Q: What is the target, and where does the binder sit on it?

The target sequence is MASVIIHDVARNNHYRVNEHFDTQWNPLPDYNKDNPAHRFRAFGGTPGHWIEWGRLMLHIHAALEARCEQPPAWLLEDAKGLFNATVRDAWAPDGADGIVYTVDWEGKPVVRERVRWPIVEAMGTAYALYTVTGDRQYETWYQTWWEYCIKYLMDYENGSWWQELDADNKVTTKVWDGKQDIYHLLHCLVIPRIPLAPGMAPAVAAGLLDINAK

The starting binder, a 74-residue minibinder, is ESEFTKEIIEIIEELIKELKEAKEKSGESSFSFSSLSSSDKKKVIIIIILLSILAKDNPKKALELIIEFNKLRF

The predicted pose of the binder on its target:
Amino acid sequence: MASVIIHDVARNNHYRVNEHFDTQWNPLPDYNKDNPAHRFRAFGGTPGHWIEWGRLMLHIHAALEARCEQPPAWLLEDAKGLFNATVRDAWAPDGADGIVYTVDWEGKPVVRERVRWPIVEAMGTAYALYTVTGDRQYETWYQTWWEYCIKYLMDYENGSWWQELDADNKVTTKVWDGKQDIYHLLHCLVIPRIPLAPGMAPAVAAGLLDINAK
Amino acid sequence: ESEFTKEIIEIIEELIKELKEAKEKSGESSFSFSSLSSSDKKKVIIIIILLSILAKDNPKKALELIIEFNKLRF
Repeated sequence: MASVIIHDVARNNHYRVNEHFDTQWNPLPDYNKDNPAHRFRAFGGTPGHWIEWGRLMLHIHAALEARCEQPPAWLLEDAKGLFNATVRDAWAPDGADGIVYTVDWEGKPVVRERVRWPIVEAMGTAYALYTVTGDRQYETWYQTWWEYCIKYLMDYENGSWWQELDADNKVTTKVWDGKQDIYHLLHCLVIPRIPLAPGMAPAVAAGLLDINAK
Repeated sequence: ESEFTKEIIEIIEELIKELKEAKEKSGESSFSFSSLSSSDKKKVIIIIILLSILAKDNPKKALELIIEFNKLRF
């Protein structure tokens, strides 16, 4: 249900997915226009969520293939469209590297802060698209975003990584605060791109994630 | 820094070096995780486990070694 609704909304809006809907699933495009940097209910589009929707569609695509069912063509088509929209609107739209947090419905940056979780999700979706399509452009995007992370997001002094940078790629706390450990980096970005044996990958992920989930 | 942590670092560094040598011998177009020997696949798994441990004990060094490991571009 939700993936079909997102499919309809995204294709009719240049792959910009609405964040807010009324109780009848009508889009509310101007929601919080006067409070654009709200952490959870921000105005405009959140490209990090576009990339997460794309990854969900790739998960459904893979699940159908594992059941020997033909996935609908729109799953992969939408994953590509949402990925391309994220690159189009959110990557370095103001001349500095980084993925901006929000854009308006014309694709212009609104909250220009480079929050960590969107680029992490973008790298995950880039690798997933590379795995499904074999198209090297997605591997190139993964590497481009990896180079951004190691240049700007890492706290080499303490072995951690920042939650948020401003439009000059300096640490800030306008939307998010704090840091995350390097264990999370390894498990979010590095391990997922290694095709471990089927029995090994779940065991490693389950054991290591359970140890560090708390 | 414990003696155990120093041993972990040395093991990771040596295994990464061996995998870099394997990459050079294979030619870049044929180097991938699936094309590795059974022995080299085990090295990758050991590195992942040891990096996960090192990330808790010496996160600064773990970050350096994660970056070196990711240069292999599996």

A: The target is a putative N-acylglucosamine 2-epimerase from Enterobacteriaceae, or possibly one domain of it. The binder's second and third helices cover a largely hydrophobic site that includes target W146, I150, I182, L186, V190 and I194, with polar partners such as target E139 and H187. All structures and outcomes here come from computation, not from experiment.

Q: With the starting binder as the parent sequence, does L51I/R73Y undermine what it already does well?

A: Yes, it severely undermines predicted binding. In the parent sequence, L51 on helix 2 rests against target L186, and R73 in the tail forms a salt bridge with target E139. Tyrosine cannot supply that charge, but the variant has no reliable placement on the target, so neither replacement can be singled out.

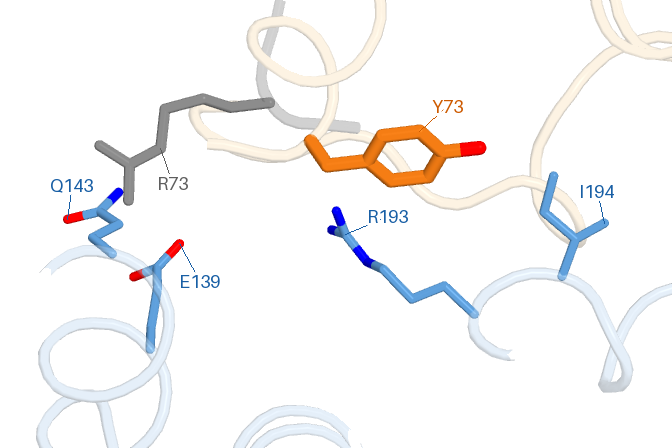
R73Y is shown with target E139, Q143, R193 and I194, with the old side chain gray, the new one orange and target residues blue. Dashes in these pictures mark polar contacts in a single prediction; the text goes by what most predictions agree on, which may be fewer bonds.

Q: Is I67V/N70H likely to hurt the interaction?

A: Yes, it is predicted to hurt. On helix 3, the shorter V67 still touches target I150 but no longer reaches Y156. Binder H70 keeps the asparagine's contacts with target W146 and V190 and adds a hydrogen bond to Y142. The lost packing may outweigh that gain.

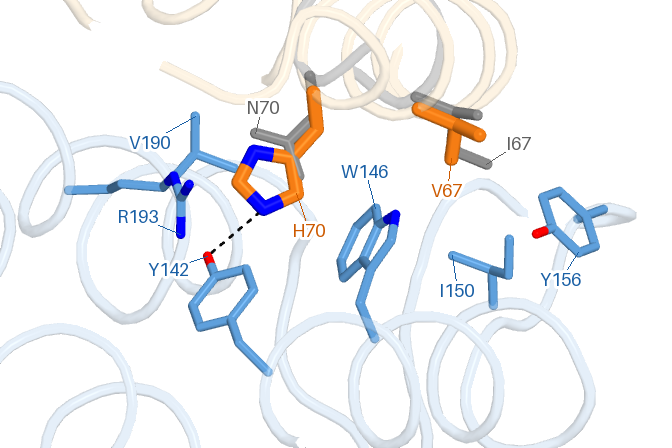
I67V and N70H are shown with target Y142, W146, I150, Y156 and V190.

Q: For binding, is the N70Y/R73N variant an upgrade or a downgrade?

A: A predicted downgrade, with no dependable bound arrangement. Tyrosine may be too bulky where binder N70 meets target W146 and V190, and a neutral asparagine cannot replace R73's salt bridge to target E139. Either could be responsible.

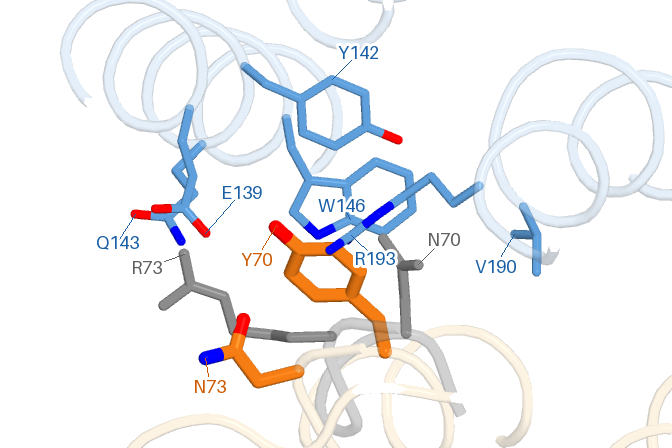
N70Y and R73N are shown with target E139, Q143, W146 and V190.

Q: Does F33W/F74N undermine the parent sequence?

A: Yes, predicted binding falls sharply. Both phenylalanines sit in binder loops and lean on target I194, with F33 also covering target P195 and L196. Enlarging one ring and swapping the other for a polar group plausibly disrupts this hydrophobic cluster, though the new contacts are too uncertain to describe.

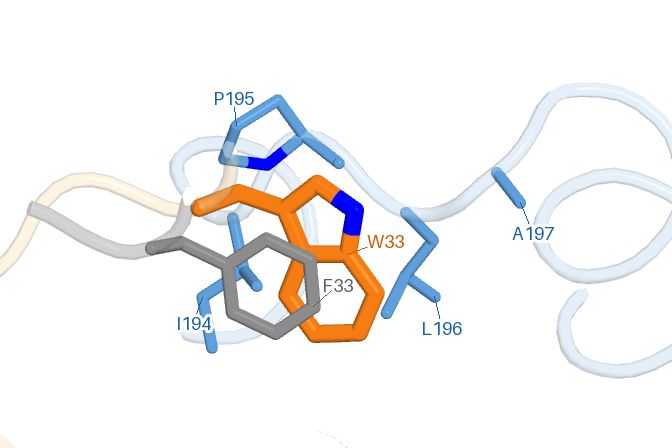
F33W, laid onto the parent sequence's pose, is shown with target I194, P195 and L196.

Q: Is K56L/L63P likely to weaken the interaction?

A: Yes, it is expected to weaken it greatly, and no trustworthy complex emerges. Binder K56 normally lies against target Y183, while L63 nestles among target M154, Y156 and I182. Proline probably distorts helix 3 as well as removing that packing, although K56L may contribute.

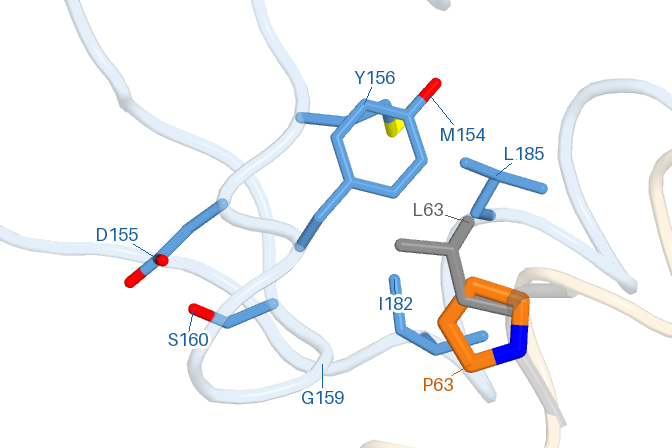
L63P, laid onto the parent sequence's pose, is shown with target M154, Y156 and I182.

Q: Is A22V/N70H an upgrade or a downgrade?

A: A predicted upgrade, and it becomes the parent sequence. Binder H70 again hydrogen-bonds to target Y142 while touching W146 and V190, a setting that suits a ring with polar atoms. Binder I66 also gains contact with target I182. Position 22, on helix 1, has no steady target contact before or after. This suggests I67V was the liability earlier, though an indirect benefit from V22 remains possible.

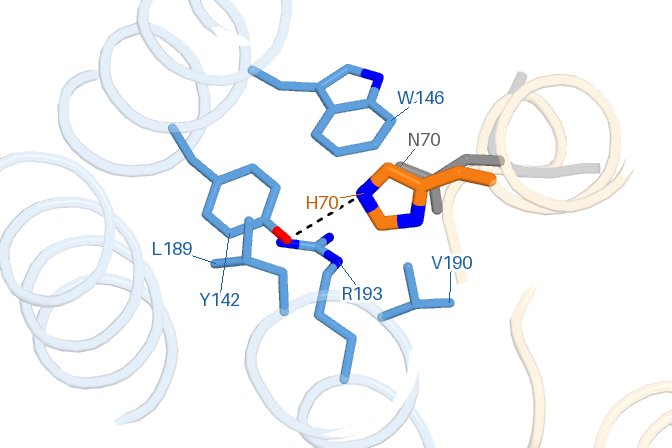
N70H is shown with target Y142, W146 and V190.

Q: Does L50R/A55S undermine what this parent sequence does well?

A: No, it is predicted to build on it, and both helix 2 replacements carry forward. Binder A55 touches target Y183, whereas the slightly larger serine reaches I182 as well. Neither side chain at binder position 50 steadily meets the target. Meanwhile, binder H70 trades packing against target Y142 and V190 for a hydrogen bond to W146. A snugger fit at 55 is plausible, but the credit cannot be divided.

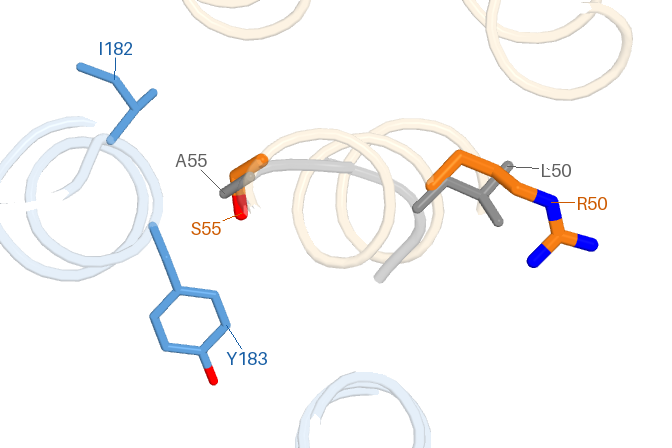
A55S and L50R are shown with target I182 and Y183.

Q: Is S52T/D57E likely to hurt the interaction?

A: No, predicted binding stays about the same, so the parent sequence is retained. On helix 2, T52 preserves serine's contact with target Y183 and hydrogen bond to H187, and adds one to the backbone of target V204. Binder position 57 has no steady contact either way. Binder H70 loses its bond to target W146, so gains and losses may cancel.

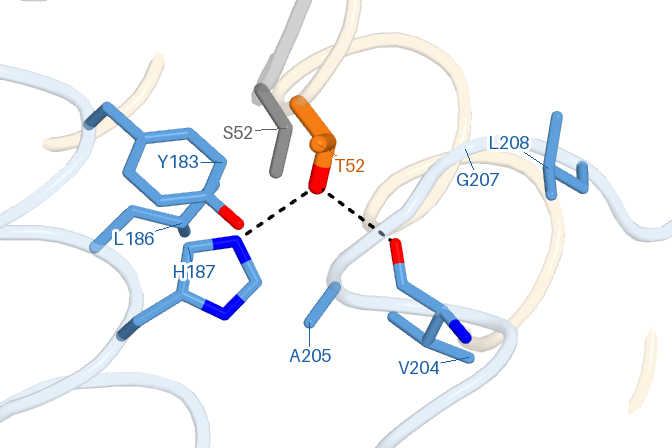
S52T is shown with target Y183, H187 and V204.

Q: Is I53M/I67Q an upgrade or a downgrade?

A: A large predicted downgrade, with no reliable placement. Binder I53 only grazes target I211, but I67 sits against target I150 and Y156. A polar glutamine on that hydrophobic patch is the likelier cause, consistent with the earlier suspicion about I67V.

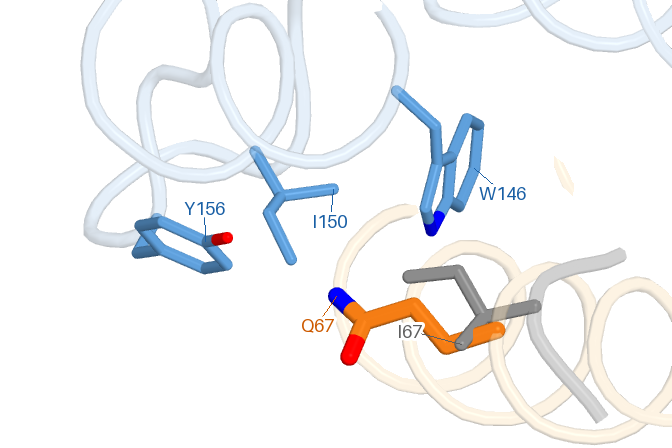
I67Q is shown with target W146, I150 and Y156.

Q: Does I49E/S55M undermine the parent sequence?

A: Yes, heavily, according to the prediction. Binder I49 skims target V204, and glutamate there makes no steady contact. M55 keeps target I182 and Y183 and extends to L186, but binder S52 loses both its contact with target Y183 and its hydrogen bond to H187. The longer methionine may push helix 2 out of position.

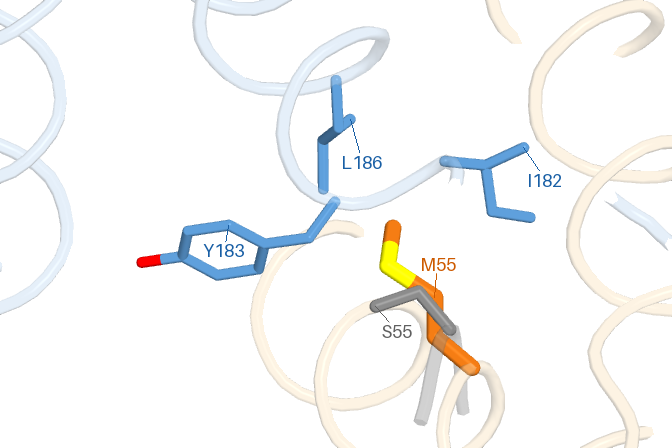
S55M is shown with target I182, Y183 and L186.

Q: Is S52V/K60E likely to harm the interaction?

A: Yes, the predicted harm is large. Binder V52 touches target Y183 and A205, but lacks serine's hydroxyl for bonding to H187. On helix 3, K60 brushes the target loop around E157, and its replacement contacts target N158. The missing hydrogen bond and a negative charge near an acidic loop could both matter.

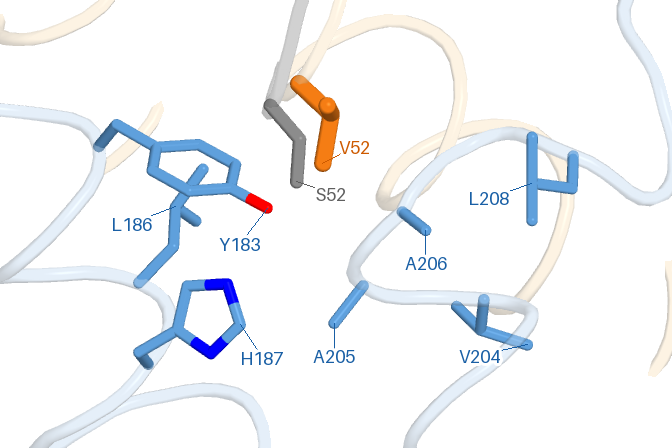
S52V is shown with target Y183, H187 and A205.

Q: Is V44S/K60G an upgrade or a downgrade?

A: A steep predicted downgrade, leaving the bound arrangement uncertain. Binder V44, on helix 2, normally meets target I194, a poor partner for serine. K60 has only glancing contacts, but glycine there may loosen the start of helix 3.

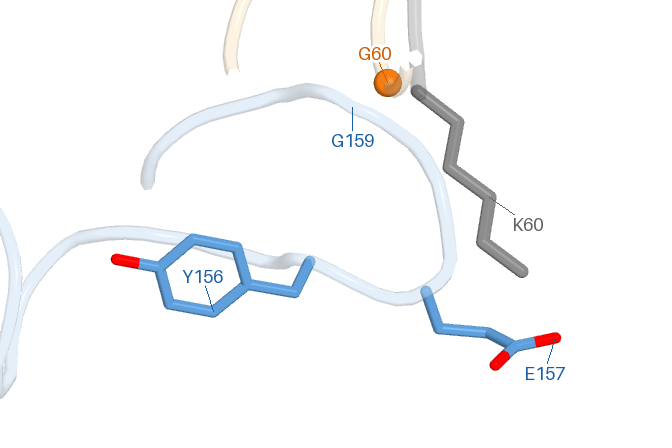
K60G, laid onto the parent sequence's pose, is shown with target Y156, E157 and G159.

Q: Does F33Y/I48F undermine the existing fit?

A: Yes, modelled binding is far worse. Binder Y33 keeps the contacts with target I194 and P195. On helix 2, F48 retains target I191 but exchanges I194 for L186 and V204. These contacts do not explain so large a drop, although crowding by the new ring is possible.

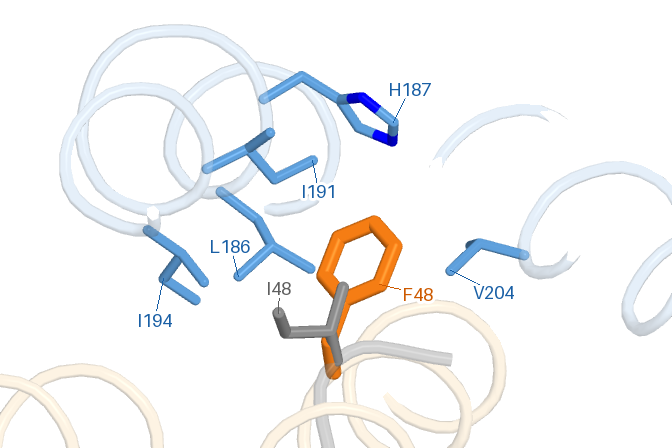
I48F is shown with target L186, I191, I194 and V204.

Q: Is I49E/S52E likely to hurt the interaction?

A: No, it is predicted to help, and this variant becomes the parent sequence. Binder E52 keeps the contact with target Y183 and the hydrogen bond to H187, for which a carboxylate is a good acceptor. E49 has no steady partner. Binder I48 gains target L196, and binder H70 returns to packing against target Y142 and V190, giving up its bond to W146. Since I49E also accompanied S55M, methionine looks the likelier cause of that earlier drop.

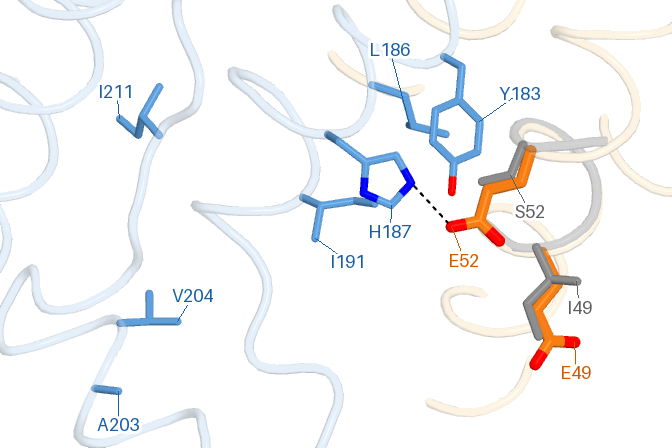
S52E and I49E are shown with target Y183, H187 and V204.

Q: Is S32N/E52T an upgrade or a downgrade?

A: A predicted downgrade. Binder loop position 32 makes no steady contact in either form. T52 touches target Y183 and L208, but the hydrogen bond to H187 disappears. Threonine kept that bond in the earlier variant that held level, so its fit seems to depend on the surrounding sequence.

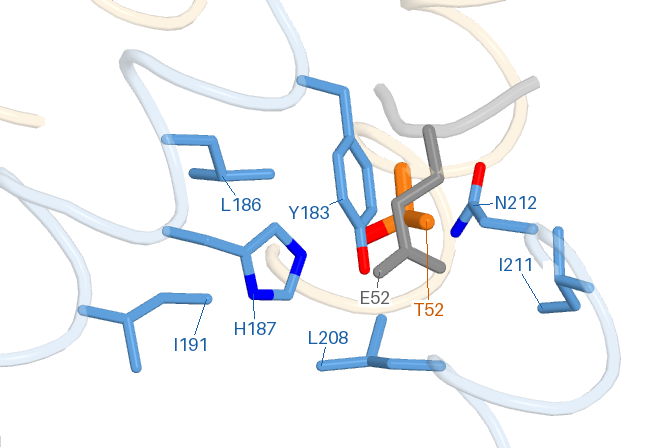
E52T is shown with target Y183, H187 and L208.

Q: Does A62T/R73M undermine the parent sequence?

A: Yes, predicted binding is much poorer. On helix 3, T62 turns a faint contact with target I182 into a firmer one. M73, however, loses arginine's salt bridge to target E139 and hydrogen bond to Q143, and finds no steady substitute. Losing that polar anchor is the more probable cause.

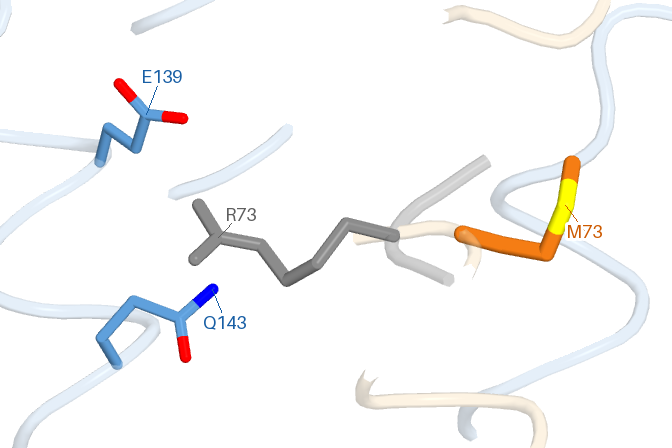
R73M is shown with target E139 and Q143.

Q: Is V44W/K60L likely to hurt the interaction?

A: Yes, it is expected to hurt badly, and the binder cannot be placed with confidence. Tryptophan may not fit where binder V44 meets target I194, while leucine removes K60's positive charge beside target E157. Their effects cannot be separated.

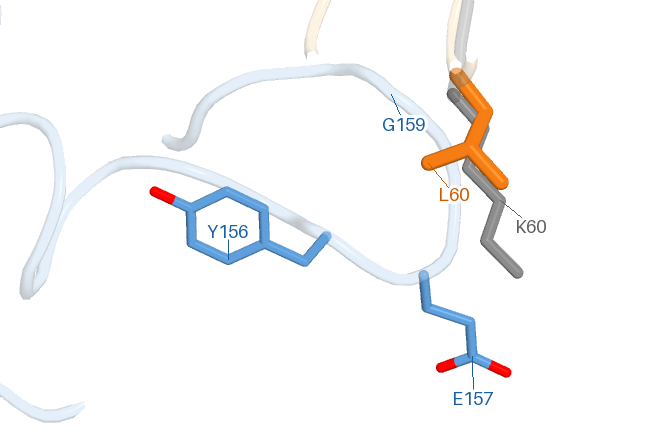
K60L is shown with target Y156, E157 and G159.

Q: Which design comes out best overall?

A: The one carrying A22V/I49E/L50R/S52E/A55S/N70H. Its predicted binding is far better than the starting binder's, and its interface is modelled with confidence.

Its sequence is ESEFTKEIIEIIEELIKELKEVKEKSGESSFSFSSLSSSDKKKVIIIIERLEILSKDNPKKALELIIEFHKLRF

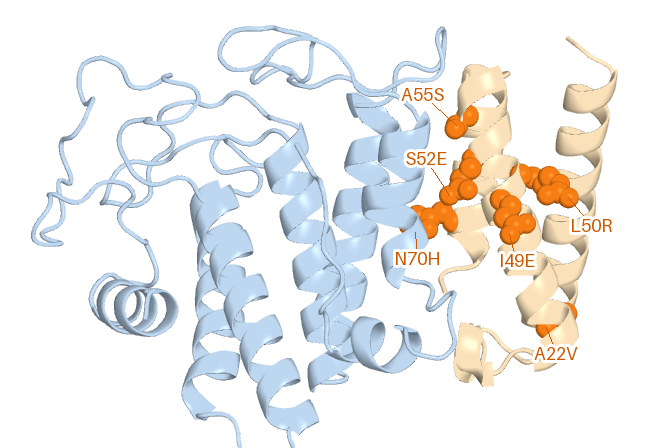
The whole final complex is shown with the target pale blue, the binder pale orange and the side chains that differ from the start as orange spheres.

Q: What does this target want from a binder?

A: The predictions favor a closely fitted hydrophobic face with specific polar anchors, though paired replacements make each position's preference an inference. Binder F33, V44, I48, F69 and F74 gather around target I194. Binder L51 and I66 cover target L186, while binder L63 and I67 meet the patch around target Y156.

Among the polar positions, the predictions favor arginine at 73 for target E139 and Q143, histidine at 70 beside target Y142 and W146, and a hydrogen-bonding side chain at 52 for target H187, with glutamate in the best design. Binder position 55 appears to suit a small residue such as serine.

They disfavor variants that remove R73, lose the bond to target H187, add substantial bulk at binder positions 44, 48 or 55, shorten I67, make the hydrophobic contacts polar, or put proline or glycine into helix 3. Every variant replacing binder F33 or K60 is also predicted to fare much worse, so keeping both is the safer choice.